A site built from helices and a connecting loop asks two things of a binder: nonpolar side chains to cover its exposed aliphatic and aromatic groups, and hydrogen-bond partners for any loop backbone shielded from water. The target here, a DUF3077 domain-containing protein from Cellvibrio, poses this problem to a helical minibinder of 88 residues.

Target sequence: MENTDQYSFKPLSSNFGTDKVLFLNTEAPRLDIIDAANLRFTAAKDLISTIACMTIQDMPDNSITPICQAAHLLLSDAWDLLQVGIYKKGVGDE

Starting binder: KKKKKKKKKKEIKKLAAELKKLAGKIGNKDIEEKVEEFVEAVSKGKAQDAFEALVELVDLAIKNVKDNEELLKFVYLVLEAMSILMSM

Predicted starting complex, target first:
Amino acid sequence: MENTDQYSFKPLSSNFGTDKVLFLNTEAPRLDIIDAANLRFTAAKDLISTIACMTIQDMPDNSITPICQAAHLLLSDAWDLLQVGIYKKGVGDE
Amino acid sequence: KKKKKKKKKKEIKKLAAELKKLAGKIGNKDIEEKVEEFVEAVSKGKAQDAFEALVELVDLAIKNVKDNEELLKFVYLVLEAMSILMSM
């Protein structure tokens, strides 16, 4: 049994390289984990909704790509959090 | 009763059809294949697989769609589908 402390930390998918920098706390309350996922999803949706209200037709190709990349990071983190938040309540399958 | 969940299933299937149509207009094989994975996951009731496919679709669109308006339309639709999945 590898229970050396109260909190387990899972690296986020958004890390790269061999050194993991960003982690989520899998032992946090399930509702807090789900709230963190919802916050990131909402931020991503708000980013995209905001540029959908702007005039982008005159912008060069790939001009909104960095905004979509930021949204993707948020969504990737939201996904990692949902996997833990949804499955934490005694369901370990996939 | 589960009337709200049945309505959400109808909405997500409608969005899946719209995503499939837009993927066809884009013409990228990787995007089309991932949309089919999303459609299949929805039909099988596999919400986790469906959400994962949508996250991957955002990445694929970023890498493969150069036109701002086309990219925005696709990503916006993906986010709408995600919103429905999270509400189920």

Every structure here is predicted, and each verdict on binding is computed from the modelled interface rather than measured.

At the outset, binder helix 3 lies against the target's His72 and Trp79, while helix 4 runs from the target loop near Asn62 past Ile48 to Phe41. Each step mutates the reference, meaning the best binder so far.

The first step changes Lys66 to Asn and Leu71 to Phe, and predicted affinity falls sharply. In the reference, Lys66 makes a main-chain hydrogen bond with target Asn62, and Leu71 rests on target Ile64 and Cys68. The mutant cannot be placed reliably. A rigid ring may fit poorly where leucine sits, but the two effects are not separated.

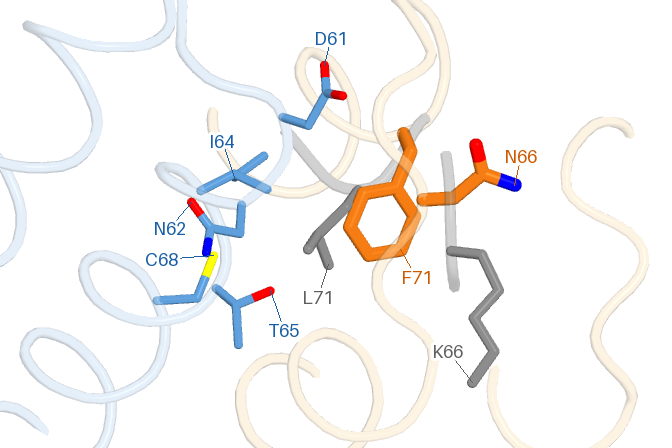
Leu71 to Phe and Lys66 to Asn near target Asn62, Ile64 and Cys68, with old side chains gray, new ones orange and target residues blue. Dashes in these pictures mark polar contacts in a single prediction; only those that persist from model to model count as bonds in the text.

Mutating Phe51 to Val and Asp59 to Asn is predicted to diminish binding greatly. Phe51 normally covers target Trp79 and Leu82, and Asp59 meets target His72. No dependable complex emerges, perhaps because valine is too short to replace the ring.

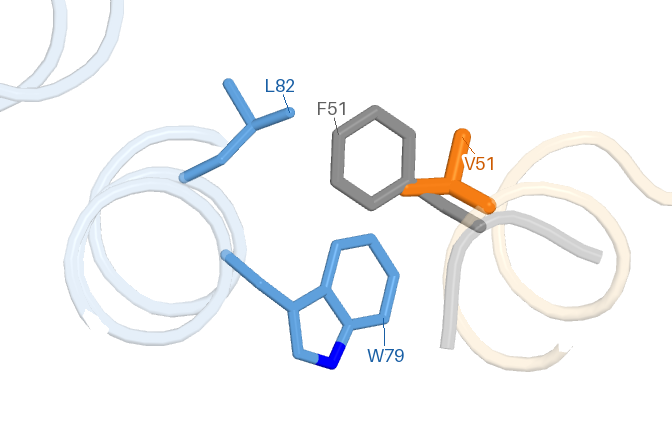
Phe51 to Val beside target Trp79 and Leu82.

With Glu69 to Leu and Tyr76 to Lys, computed binding goes far down. Leucine cannot keep the glutamate's hydrogen bond to target Gln57, and lysine brings a charge to where tyrosine covered target Ile48 and Ala52. Either could explain why the binder's position becomes uncertain.

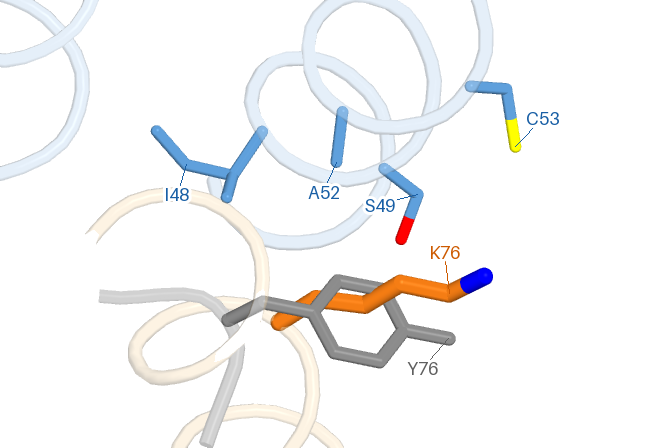
Tyr76 to Lys beside target Ile48 and Ala52.

Asp59 to Thr together with Met86 to Gln makes the modelled interface deteriorate severely. The original residues touch target His72 and Phe41, respectively. An amide is plausibly a poorer partner than a thioether for a phenyl ring, though there is no trustworthy mutant structure to check.

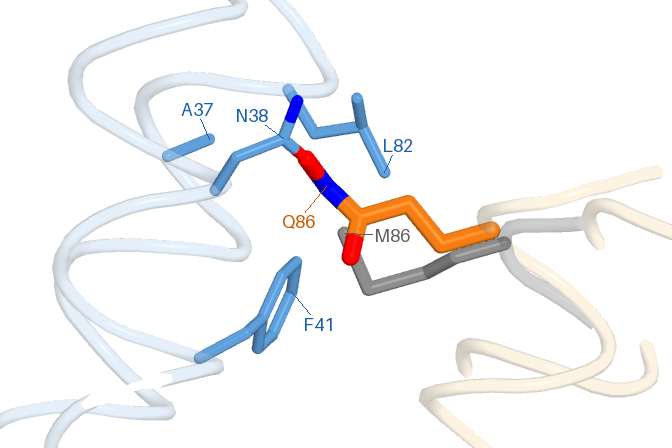
Met86 to Gln near target Asn38, Phe41 and Leu82.

When Asp59 to Asn is paired with Ile62 to Asn, predicted binding is greatly reduced. Ile62 spans target Cys68, Gln69 and His72, and making it polar probably sacrifices hydrophobic burial. The complex is too uncertain to reveal new contacts.

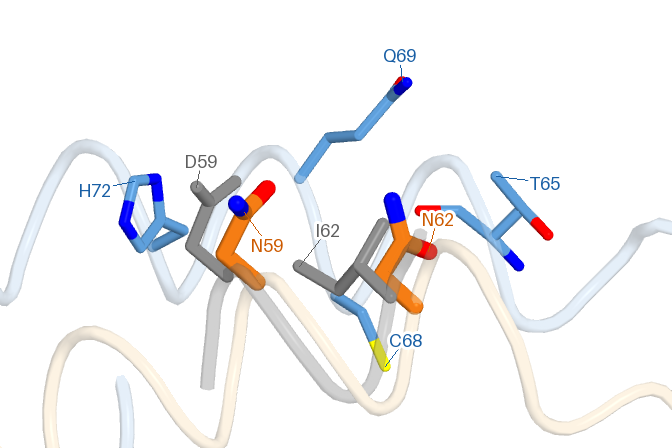
Ile62 to Asn and Asp59 to Asn near target Cys68, Gln69 and His72.

The next step combines Glu52 to Lys, Asp59 to Leu and Lys66 to Glu, and predicted affinity falls steeply. These positions adjoin target Trp79, His72 and Asn62, respectively. With two charges reversed, another removed and no credible complex, the cause stays open.

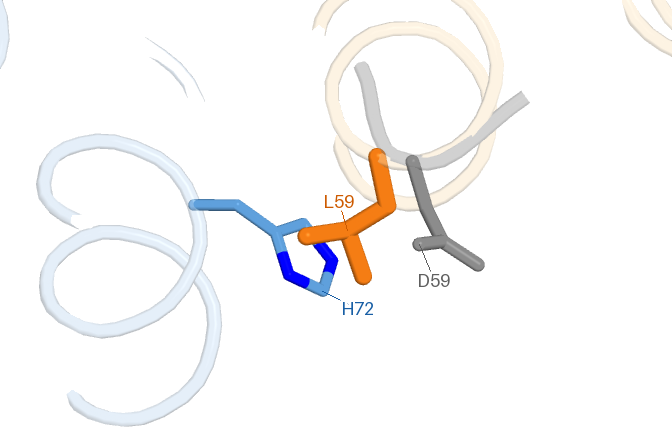
Asp59 to Leu by target His72, with the variant superimposed on the earlier design's pose.

Val58 to Glu and Asp59 to His send computed binding a long way down. Both original residues lean on target His72, and the mutant finds no convincing placement. Burying a carboxylate where valine sat is one likely cost.

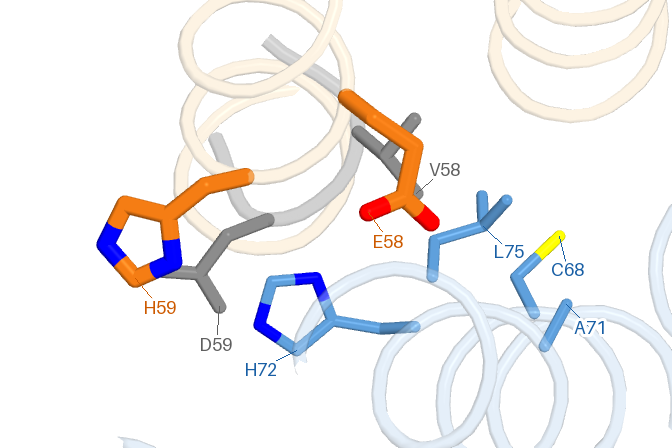
Val58 to Glu and Asp59 to His around target His72 and Leu75.

After Gln48 to Glu and Glu52 to Asp, predicted binding is much reduced. Both new residues still touch target Trp79, which binder Val55 now reaches too. Glu48 also stays against target Tyr87 but loses the glutamine's hydrogen bond to it. That loss or the added charge may matter, although the contacts hardly explain so large a drop.

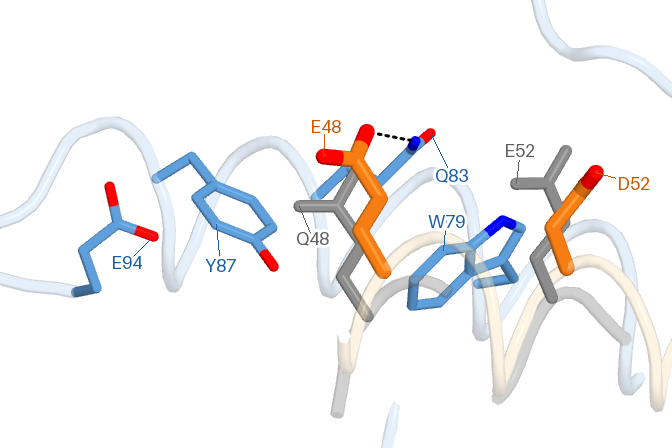
Gln48 to Glu and Glu52 to Asp near target Trp79, Gln83 and Tyr87.

Changing Glu52 to Met and Leu71 to Met is predicted to diminish binding drastically. The old contacts are with target Trp79 and with target Ile64 and Cys68; the new ones cannot be read with confidence. Methionine keeps position 71 nonpolar, so the cost may lie in side-chain shape or in the lost glutamate.

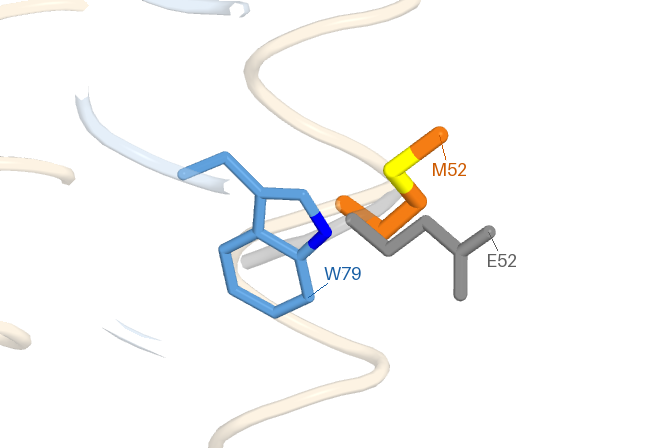
Glu52 to Met beside target Trp79.

With Val75 to Met alone, the modelled interface improves. On helix 4, valine touches only target Ile48, whereas the longer, flexible methionine also reaches target Cys68, probably filling spare room between them. Binder Val55 meanwhile gains contact with target Ser76 and Trp79 and a backbone hydrogen bond to target His72. This design becomes the reference.

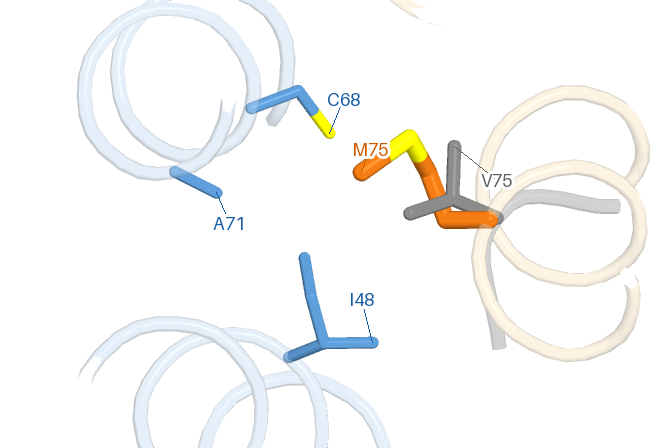
Val75 to Met among target Ile48, Cys68 and Ala71.

One helical turn along, Leu79 to Tyr makes predicted affinity fall heavily. Leucine nestles among target Phe41, Lys45, Ile48 and Leu75. The mutant has no well-defined binding mode, which suggests that a bulky ring with a hydroxyl suits this largely nonpolar hollow poorly.

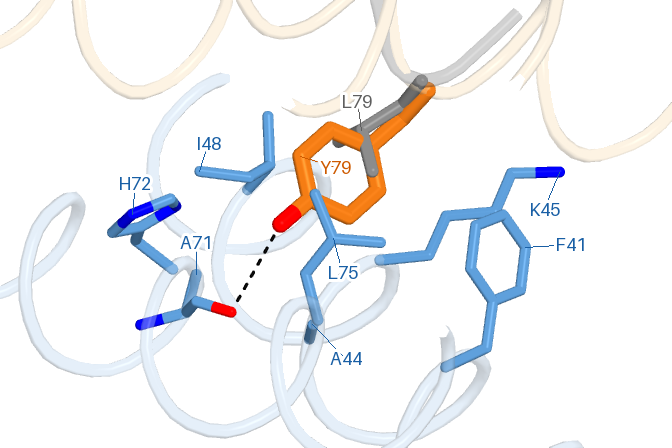
Leu79 to Tyr among target Phe41, Lys45, Ile48 and Leu75.

With Phe51 to Ile, Ile62 to Tyr and Ser83 to Leu, computed binding goes down steeply. In the reference, Phe51 covers target Trp79 and Leu82, Ile62 sits against target Cys68, Gln69 and His72, and Ser83 meets target Phe41. Losing the ring at 51 or crowding either of the other positions could be responsible, but the mutant's placement is too doubtful to tell.

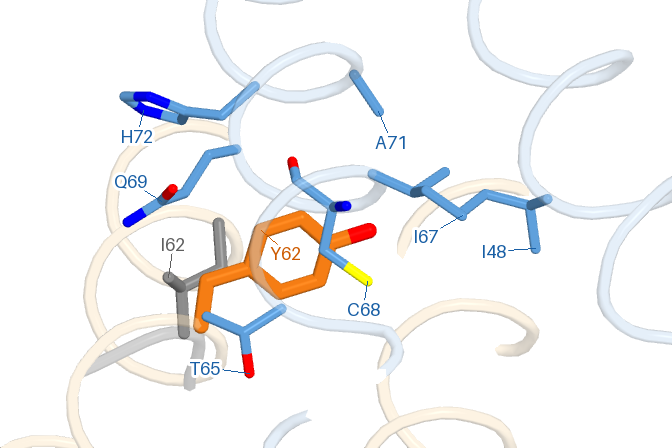
Ile62 to Tyr near target Cys68, Gln69 and His72, with the variant superimposed on the earlier design's pose.

Val58 to Ile leaves predicted binding essentially unchanged. Either side chain lies against target His72, and the extra carbon finds no new partner. The reference keeps valine.

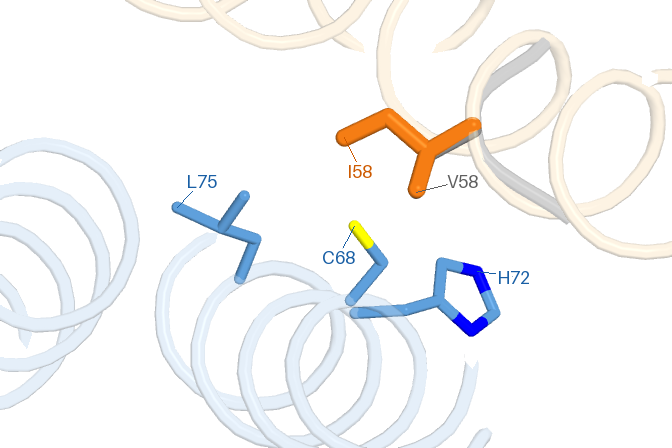
Val58 to Ile near target Cys68, His72 and Leu75.

Together, Val39 to Ala, Phe74 to Ile and Leu79 to Val are predicted to boost binding. Val79 retains target Lys45 and Ile48 but gives up Phe41 and Leu75. Binder positions 39, in helix 2, and 74, in helix 4, have no persistent target contact before or after. The contacts do not explain the gain, which might arise from packing within the binder. All three mutations enter the reference.

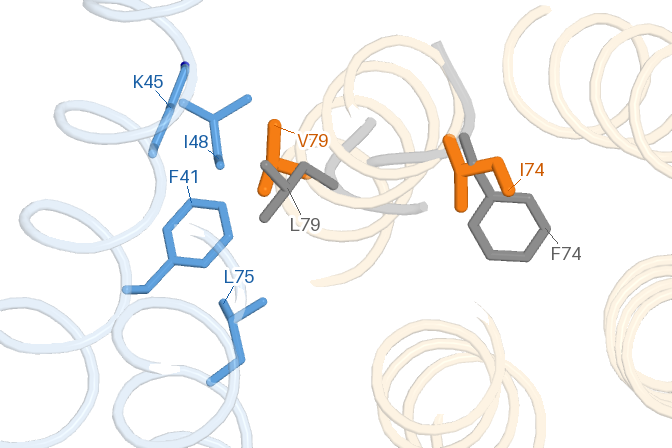
Leu79 to Val and Phe74 to Ile, shown with target Phe41, Lys45, Ile48 and Leu75.

After Glu52 to Phe, Tyr76 to Val and Val79 to Tyr, the modelled interface deteriorates severely. Phe52 keeps the contact with target Trp79, but Val76 loses target Ala52 and only grazes Ile48. Tyr79 adds target Phe41, Ala44 and Leu75 to valine's partners, while binder Val55 parts from target Trp79, and binder Glu69 no longer rests on target Ile56 and Gln57. The ring at 79 may wedge the chains apart, consistent with the earlier tyrosine there, though the other mutations could contribute.

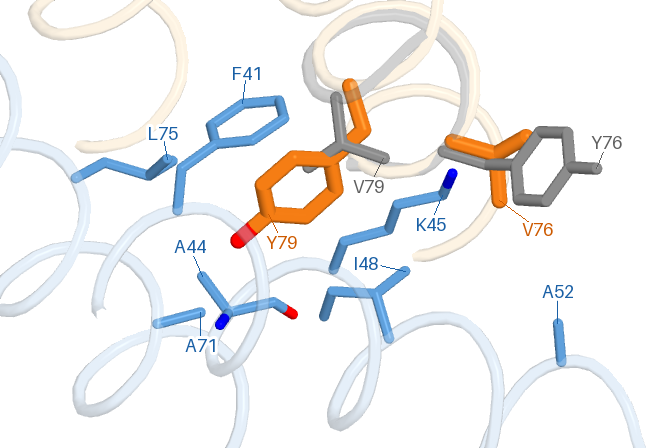
Val79 to Tyr and Tyr76 to Val near target Phe41, Lys45, Ile48 and Ala52.

Val55 to Ala is predicted to diminish binding. Valine, on helix 3, touches target Ser76 and Trp79 and makes a backbone hydrogen bond to target His72; alanine merely brushes that histidine. Binder Asp59 and Val79 also lose touch with target His72 and Ile48, respectively, and binder Asn68 loses a hydrogen bond to the backbone of target Met59. Some bulk at 55 thus seems to help seat the whole binder.

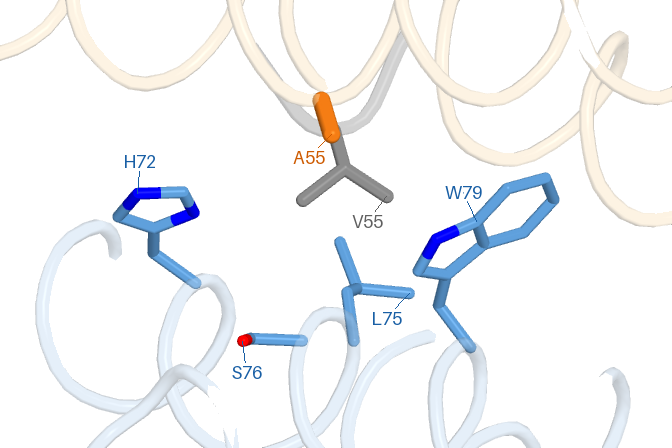
Val55 to Ala near target His72, Ser76 and Trp79.

On changing Asn68 to His, predicted affinity falls sharply. From the start of helix 4, asparagine hydrogen-bonds to the backbone of target Met59, Pro60, Ser63 and Ile64. Histidine lies against target Asp61 and Ile64 without those bonds, and binder Lys66 loses its hold on target Asp61 and Asn62. New contacts from binder Leu72 to target Ile64 and from binder Met86 to target Asn38 do not compensate. The ring probably cannot reproduce the small amide's donor and acceptor geometry.

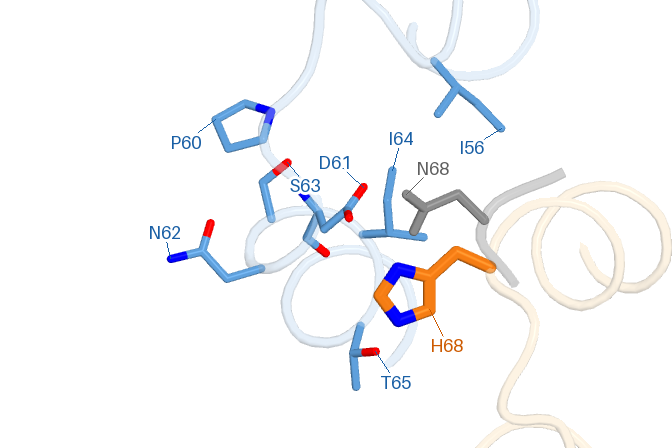
Asn68 to His beside target Pro60, Asp61, Ser63 and Ile64.

With Val55 to Leu and Asp67 to Asn, predicted binding is improved. Leucine keeps valine's contacts and also reaches target Leu75. In the binder's loop, Asp67 sits close to the like charge of target Asp61, which neutral Asn67 only skims. Fuller packing, relief of repulsion or both may outweigh the contacts lost between binder Phe51 and target Leu82 and between binder Val79 and target Ile48. Both mutations are kept.

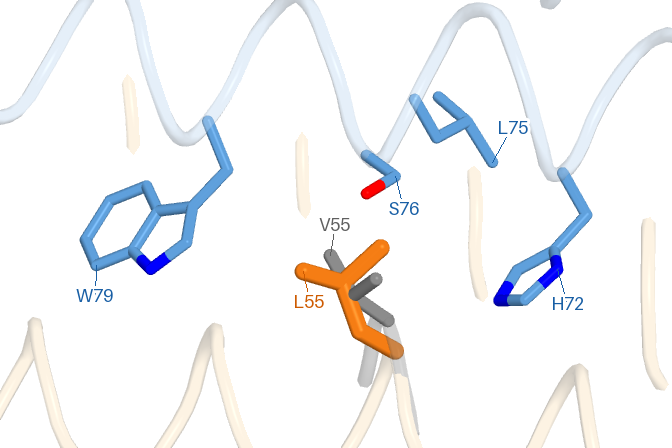
Val55 to Leu among target His72, Leu75, Ser76 and Trp79.

This design is the best overall, with a confidently modelled interface and predicted binding far above that of the start. It carries Val39 to Ala, Val55 to Leu, Asp67 to Asn, Phe74 to Ile, Val75 to Met and Leu79 to Val.

Final binder: KKKKKKKKKKEIKKLAAELKKLAGKIGNKDIEEKVEEFAEAVSKGKAQDAFEALLELVDLAIKNVKNNEELLKIMYLVVEAMSILMSM

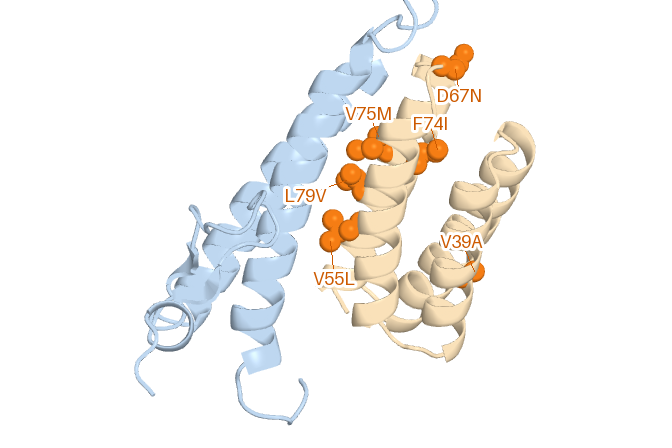
The final complex, with the target pale blue, the binder pale orange and side chains that differ from the start as orange spheres.

The predictions favor a closely fitted nonpolar face on two helices, with a polar anchor at the target's loop. Single mutations give the clearest guidance: methionine at binder position 75 to span target Ile48 and Cys68, asparagine at 68 to bond to the target backbone, and more bulk than alanine at 55, beside target His72 and Trp79. Valine or isoleucine serves at 58, and 79 suits an aliphatic residue rather than tyrosine. Leu55 with neutral Asn67, and Ala39 with Ile74 and Val79, are supported only as groups.

Less directly, the combined mutations favor keeping binder Phe51, Ile62, Leu71, Tyr76 and Met86 as hydrophobic cover, and Gln48, Glu52, Asp59, Lys66 and Glu69 as polar partners. The predictions argue against placing charges or amides at the nonpolar positions, or rings where aliphatic side chains already fit.